# Editing a minibinder against a fungal BTB domain-containing protein

Our target is a BTB domain-containing protein from sordariomyceta.

Target sequence: MTNATVSQILDIVPDGDIILVVGPDKTKLRVKSMLLMAASKPFLAMLRLNWKEGHDMQQQNGPHEVSLPDDNATAMEIICAVIHFQNDKIPQTLPASDVLAVALAADKYDFLNAI

Starting minibinder: SDELDELIEESKELKEALKKNPKLRKKVEKALEEAEEEAGEEGEVDLDDYLPEAVIEVDEENNRLNGYIYMTKPGGEPVEVISISIVGRSALLN

Backbone model:
């Protein structure tokens, strides 16, 4: 297996157990599934089924990838950084379109305190 | 200027995103309509009359991200049209 490529996975946390594959560019985010499930009932429903079926498989097959092709990668990266307490990964400023994208993702996945 | 070009592009991107999200667009328009009614103005809201500005706040003590979008008509006050708050919670996983 050649590994001459630059890392293509963004580690929100390096000990994450799943990889989110987000948007048309297939941006890969390494995250902890338990934190997503705690923060989002849609992710709880989505990942709990896979978690049951794949628990033993994850130990045998490496990290599980979850495809989110219709979601905005910038928004998901920011939300995941917040959920994983990675304050240094949260930008100090955002354009209005990115704040809107975060609001849309927070509404879609029922993250807390979206208004 | 580069700052003006960036502002124009940001405004276009926001308006295109709202076009794709009609429920959110109606929420934004309702917020603007209510602000204009309180100012004694009448007529339908036209999003092209407004310029957006975004603000984010990171509260590290509470592991919270707050985000706001304001829209401002020339000569008017900024109107908050979207606000979000996302909280990280470490104690929930014991």
């Amino acid at each position: 297996m050649t590994n001459a490529t630059v890392s293509q996975i963004l580690d929100i946390v390096p000990d994450g157990d799943i990889i989110l594959v987000v948007g048309p560019d297939k941006t890969k985010l390494r995250v902890k599934s338990m934190l997503l499930m705690a923060a989002s009932k849609p992710f709880l429903a989505m990942l709990r089924l896979n978690w049951k079926e794949g628990h033993d498989m994850q130990q045998q097959n490496g990290p599980h990838e979850v495809s989110l092709p219709d979601d905005n990668a910038t928004a998901m990266e920011i939300i995941c950084a917040v959920i994983h307490f990675q304050n240094d990964k949260i930008p100090q400023t955002l354009p209005a379109s990115d704040v809107l994208a975060v609001a849309l993702a927070a509404d879609k996945y029922d993250f807390l305190n979206a208004i | 200027s580069d700052e003006l070009d960036e502002l124009i592009e940001e405004s276009k991107e926001l308006k295109e995103a709202l076009k794709k999200n009609p429920k959110l667009r109606k929420k934004v328009e309702k917020a603007l309509e209510e602000a204009e009614e309180e100012a004694g103005e009448e007529g339908e809201v036209d999003l092209d009359d407004y310029l957006p500005e975004a603000v984010i706040e990171v509260d590290e003590e509470n592991n919270r991200l707050n985000g706001y979008i304001y829209m401002t008509k020339p000569g008017g006050e900024p109107v908050e049209v979207i606000s979000i708050s996302i909280v990280g919670r470490s104690a929930l996983l014991n």

Every structure and every change in binding here comes from computation, not measurement.

## I84V

We begin on the binder's third strand, where Ile84 rests against the target's Val102 and Ala103. We shorten it to valine, and the predicted verdict is beneficial, so I84V joins the parent sequence, our best design so far.

Valine keeps both contacts, while the binder's Ser85 loses a backbone hydrogen bond to the target's Asn113. Perhaps the smaller side chain fits more comfortably, but the contacts don't explain the gain.

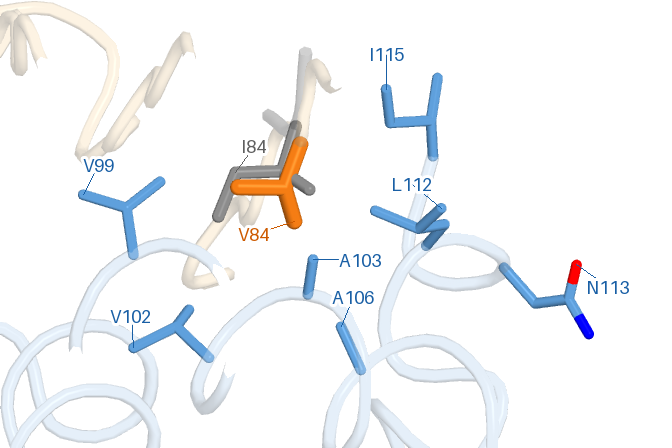
I84V near the target's Val102 and Ala103, with the old side chain gray, the new one orange and target residues blue. Only one of the repeated predictions is pictured each time, with dashes for its possible hydrogen bonds; the description keeps to bonds found in a majority of the models.

## K27R

Lys27, on the binder's second helix, has no steady target contact in the parent sequence. What arginine produces here is unaltered predicted binding. It finds no lasting partner either, and we keep lysine.

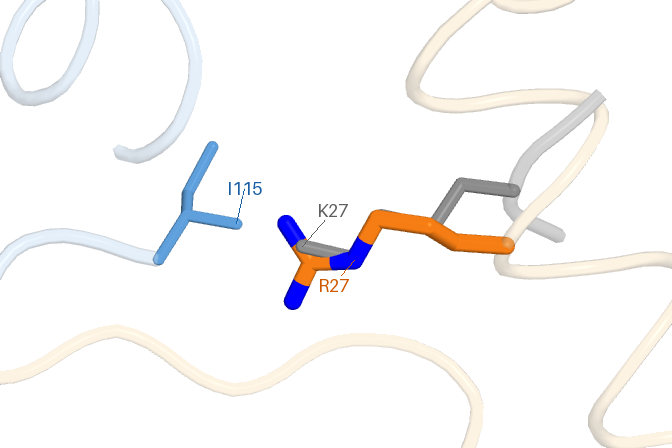
K27R, with the target's Ile115.

## N21L

Asn21, in the loop between the binder's helices, touches the target's Leu104. Next to the parent sequence, a leucine variant is expected to bind equally well.

Leucine also meets Leu104, but the binder's Leu24 lets go of that residue, so we may simply be trading contacts. Asparagine stays.

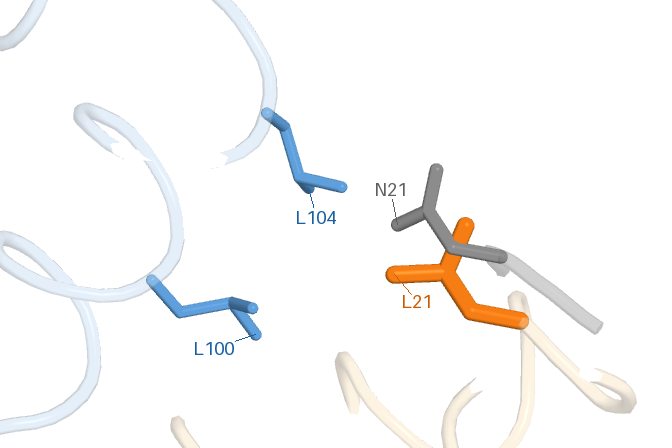
N21L beside the target's Leu100 and Leu104.

## R89E

The binder's loop residue Arg89 grazes the target's Leu35, Ile83 and Phe85. We reverse its charge with glutamate, and the computed verdict is inconsequential.

Glutamate only brushes Leu35, Ala38 and Phe85. With such light contact, and no charged partner, the sign probably matters little. We keep arginine.

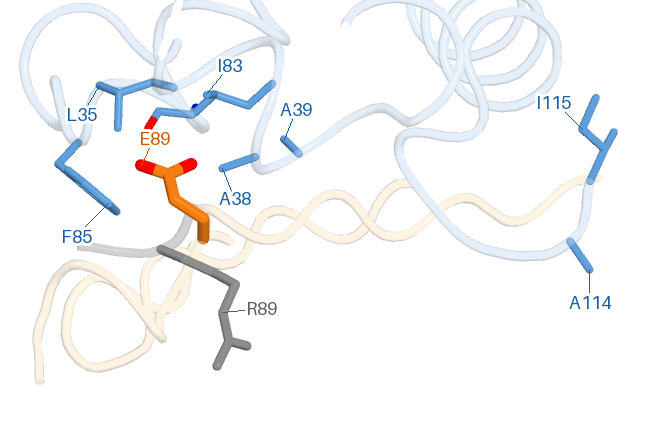
R89E near the target's Leu35, Ala38, Ile83 and Phe85.

## E60D

In another binder loop, Glu60 lies against the target's Asn87. Shortening it to aspartate leaves predicted binding unaltered.

Aspartate makes a hydrogen bond to Asn87, so why no gain? Possibly that bond just replaces ones to water. Glutamate remains.

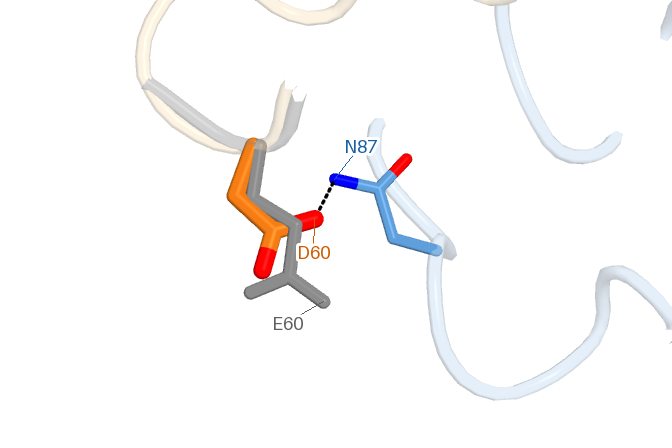
E60D beside the target's Asn87.

## R89W

Back to the binder's Arg89 and its glancing contacts with the target's Leu35, Ile83 and Phe85, now with tryptophan. This variant is predicted to bind worse than the parent sequence.

Yet the ring sits firmly against Leu35, Ala38 and Phe85. Since arginine and glutamate are both tolerated, the site may prefer something flexible and polar to a rigid, bulky ring. We drop the edit.

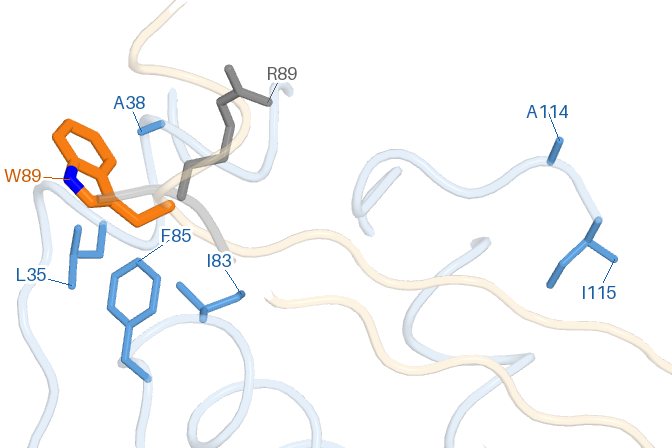
R89W among the target's Leu35, Ala38 and Phe85.

## L18N

Leu18, on the binder's first helix, presses against the target's Leu100. We put in asparagine, and the modelled verdict is strongly detrimental.

Asparagine holds no steady contact with the target. Similar in size but polar, it likely cannot replace leucine in shielding Leu100 from water. Leucine stays.

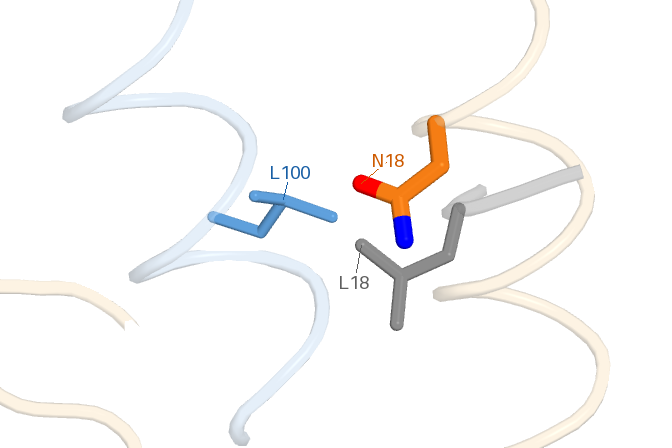
L18N, with the target's Leu100.

## A54K

On the binder's first strand, Ala54 meets the target's Ala96 and Val99. What lysine produces here is much weaker predicted binding.

Lysine touches the same two residues, but the binder's Ile56 loses the target's Gln92. We are probably forcing a long, charged side chain into a tight, nonpolar space. We keep alanine.

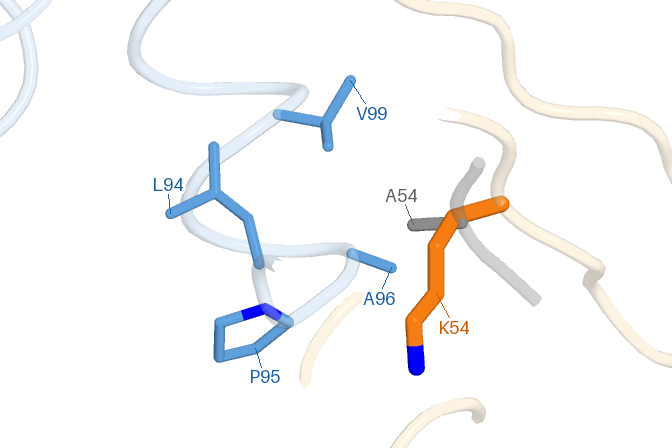
A54K against the target's Ala96 and Val99.

## G67V

Gly67, on the binder's second strand, makes only faint contact with the target's Val99. With valine in its place, the design is expected to bind far worse than the parent sequence.

Valine does engage Val99, but the binder's Val84 loses the target's Val102. The apparent gap may be room the target needs, so that filling it pushes the surfaces apart. Glycine stays.

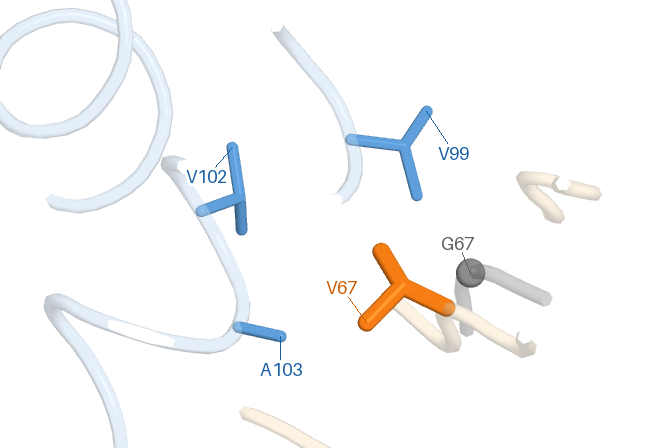
G67V facing the target's Val99, Val102 and Ala103.

## I82S

The binder's Ile82, on the third strand, also leans on the target's Leu100. We try serine, and the predicted verdict is strongly detrimental.

Serine scarcely reaches Leu100 and Ala103, and a few new contacts elsewhere don't compensate. As at position 18, removing hydrophobic cover from Leu100 seems to be the cost. We retain isoleucine.

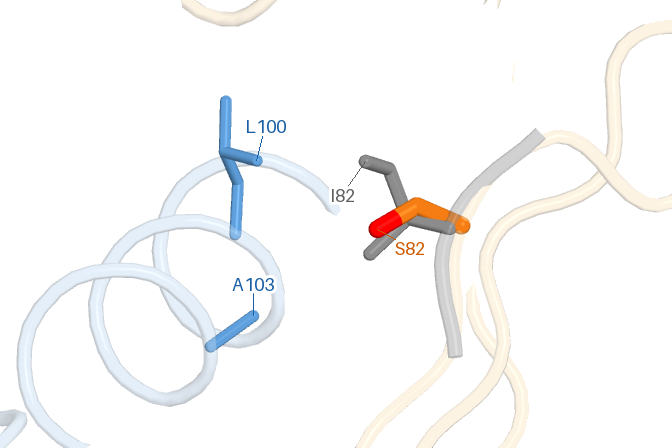
I82S near the target's Leu100 and Ala103.

## L24R

Leu24, on the binder's second helix, touches the target's Leu100 and Leu104. What arginine produces here is tighter predicted binding, and L24R joins I84V in the parent sequence.

Arginine gives up Leu104 but keeps Leu100 and forms a salt bridge with the target's Asp107. It plausibly does two jobs, with its carbon chain covering the leucine and its charged tip pairing with the acid. Elsewhere, the binder's Ile86 gains the target's Val102, while the binder's Ala54 loses Val99.

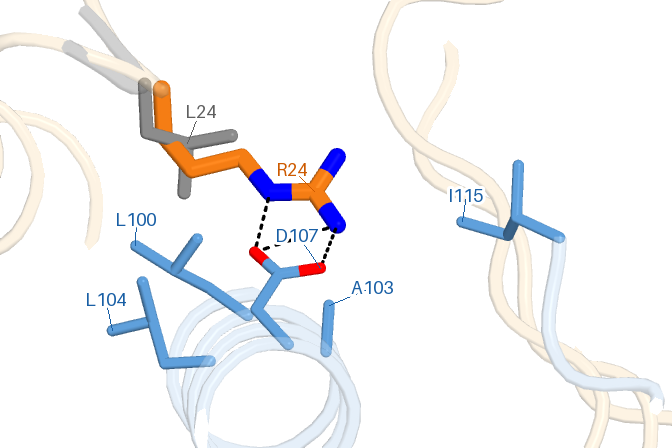
L24R with the target's Leu100, Leu104 and Asp107.

## L92A

Near the binder's C-terminus, the loop residue Leu92 contacts the target's Met34. Next to our new parent sequence, an alanine variant is modelled to bind equally well.

The contact disappears, which suggests it contributes little. With nothing gained, leucine remains.

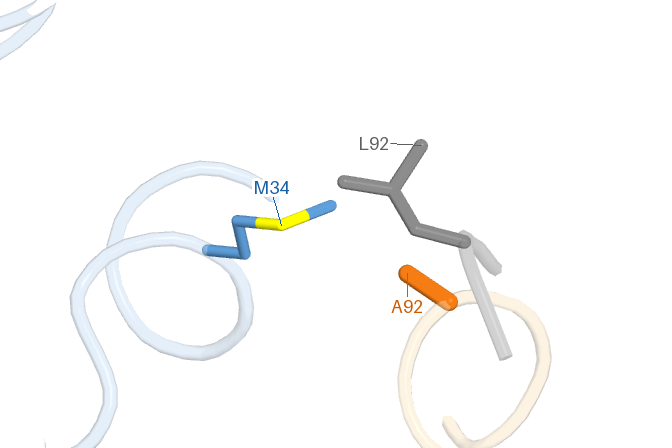
L92A, with the target's Met34.

## S85V

Ser85, on the binder's third strand, now only skims the target's Asn113. We substitute valine, and the computed verdict is inconsequential.

Valine, which suits strands, restores the backbone hydrogen bond to Asn113. Losing that bond didn't prevent a gain in our first step, and recovering it brings none, so it appears dispensable. We keep serine.

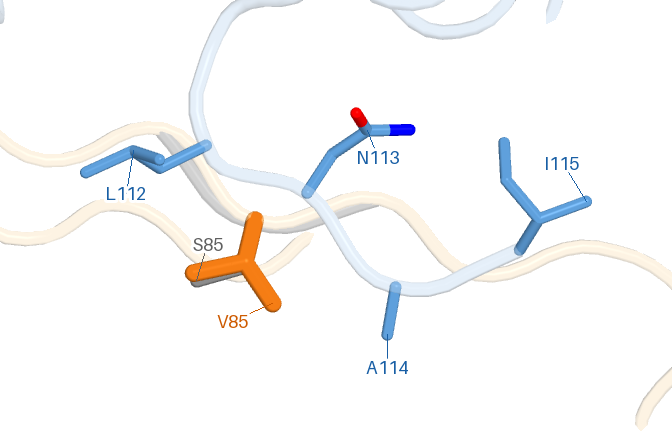
S85V alongside the target's Leu112, Asn113 and Ala114.

## K27R with Arg24 present

The binder's Lys27 still has no steady partner on the target, and we try arginine again. Predicted binding is unaltered. One turn along the helix from Arg24, this arginine forms no lasting contact, so placement seems to count for more than residue type. Lysine stays.

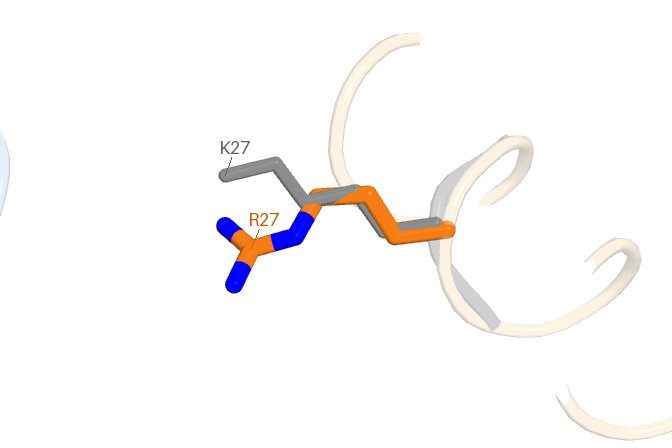
K27R, with no target residue close enough to draw.

## R25L

Arg25, on the same binder helix, also lacks a steady target contact. A leucine variant is expected to match the parent sequence. Leucine doesn't engage the target either, so this position seems to lie outside the interface. We keep arginine.

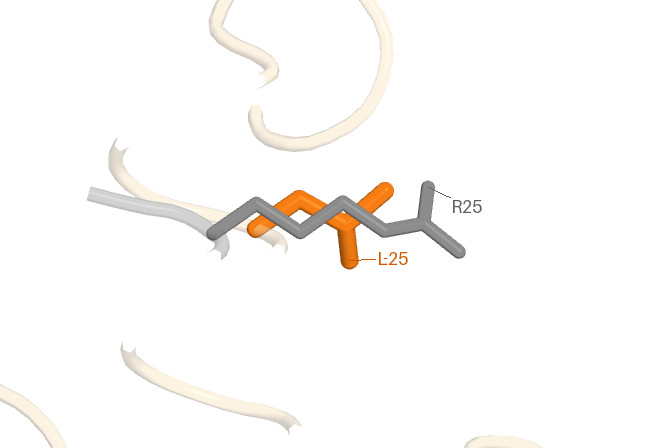
R25L, with no target residue near enough to show.

## L92E

We return to the binder's Leu92, against the target's Met34, and introduce glutamate. The predicted verdict is inconsequential.

That contact goes, as does one between the binder's Ser90 and the target's Phe85. Together with the alanine result, this suggests a loosely held tail. Leucine stays.

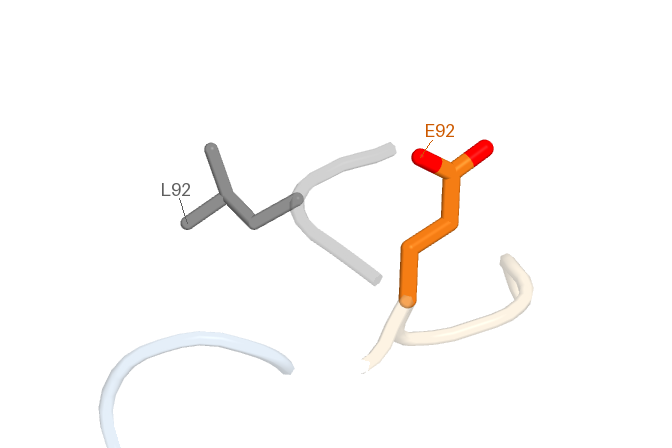
L92E, with the old binder laid onto the new pose and no target residue close enough to draw.

## E60D with Arg24 present

The binder's Glu60 still rests against the target's Asn87. What aspartate produces in this background is unaltered computed binding.

This time it only grazes Asn87, which the binder's Val58 now touches. The earlier hydrogen bond therefore looks unreliable, and we keep glutamate.

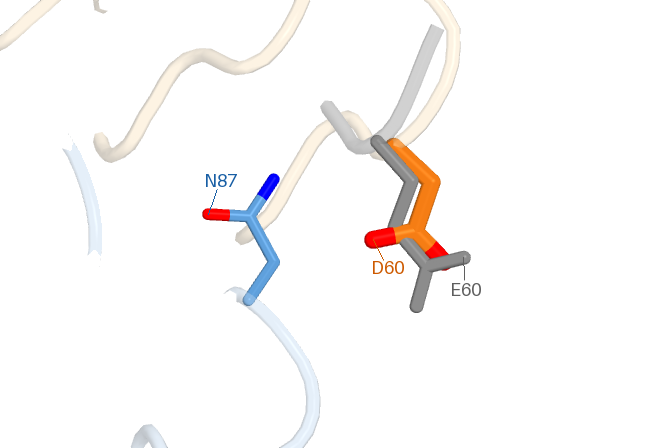
E60D near the target's Asn87.

## R89E with Arg24 present

The binder's Arg89 now lies against the target's Ala38. With glutamate there, the design is predicted to bind as well as the parent sequence.

Glutamate makes only slight contact with Ala38 and Phe85. Again the site seems indifferent to the sign of the charge, and arginine remains.

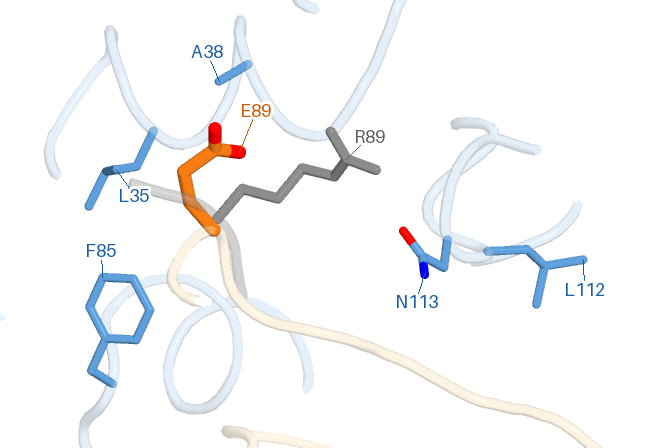
R89E near the target's Leu35, Ala38 and Phe85.

## N21V

In this step the binder's Asn21, still touching the target's Leu104, becomes valine. The modelled verdict is inconsequential.

Valine keeps that contact, while the binder's Arg24 loses the target's Leu100 and the binder's Ile86 loses Val102. As with leucine, a greasier side chain here may only rearrange contacts. Asparagine stays.

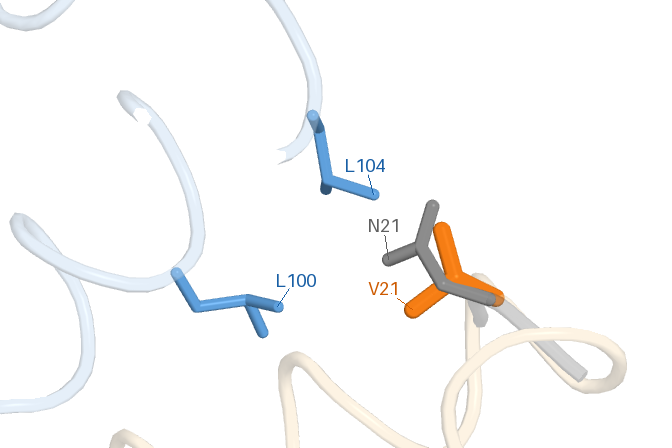
N21V beside the target's Leu100 and Leu104.

## The resulting design

Our best design carries I84V+L24R. It is predicted to bind far better than the starting minibinder, and its interface is modelled with confidence.

Final sequence: SDELDELIEESKELKEALKKNPKRRKKVEKALEEAEEEAGEEGEVDLDDYLPEAVIEVDEENNRLNGYIYMTKPGGEPVEVISVSIVGRSALLN

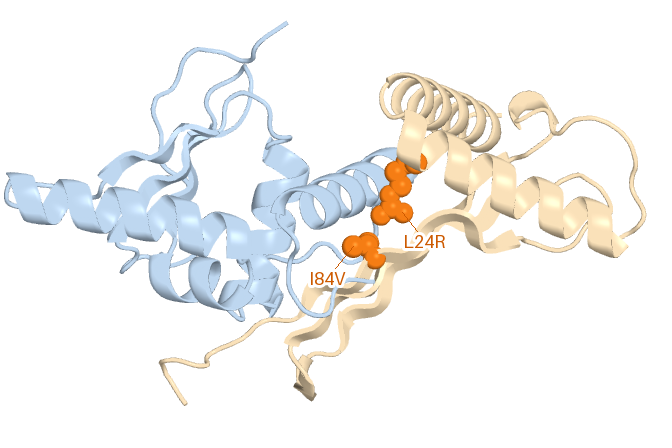
The whole final complex, with the target pale blue, the binder pale orange and the side chains that differ from the start as orange spheres.

## What this target wants

The predictions favor hydrophobic cover for the target helix that runs from Ala96 to Asp107, especially at Leu100. The binder's Leu18 and Ile82 supply it, and a polar replacement at either is very costly. The binder's Leu14 and Ile69 also meet Leu100, while its Ile56, Val58, Leu65 and Ile86 extend the nonpolar surface, though we haven't tested those by editing.

Where the binder's strands face that helix, the predictions favor small side chains: alanine at 54, glycine at 67, and valine over isoleucine at 84. At the edge of the patch they favor arginine at binder position 24, which can cover the target's Leu100 and still reach Asp107.

Binder positions 21, 25, 27, 60, 85 and 92 tolerate the edits we tried, and 89 accepts either charge. What the predictions advise against is uncovering Leu100, crowding the target's Ala96 and Val99, or placing tryptophan at binder position 89. A new contact is not enough on its own, as the valine at 67 and that tryptophan both show.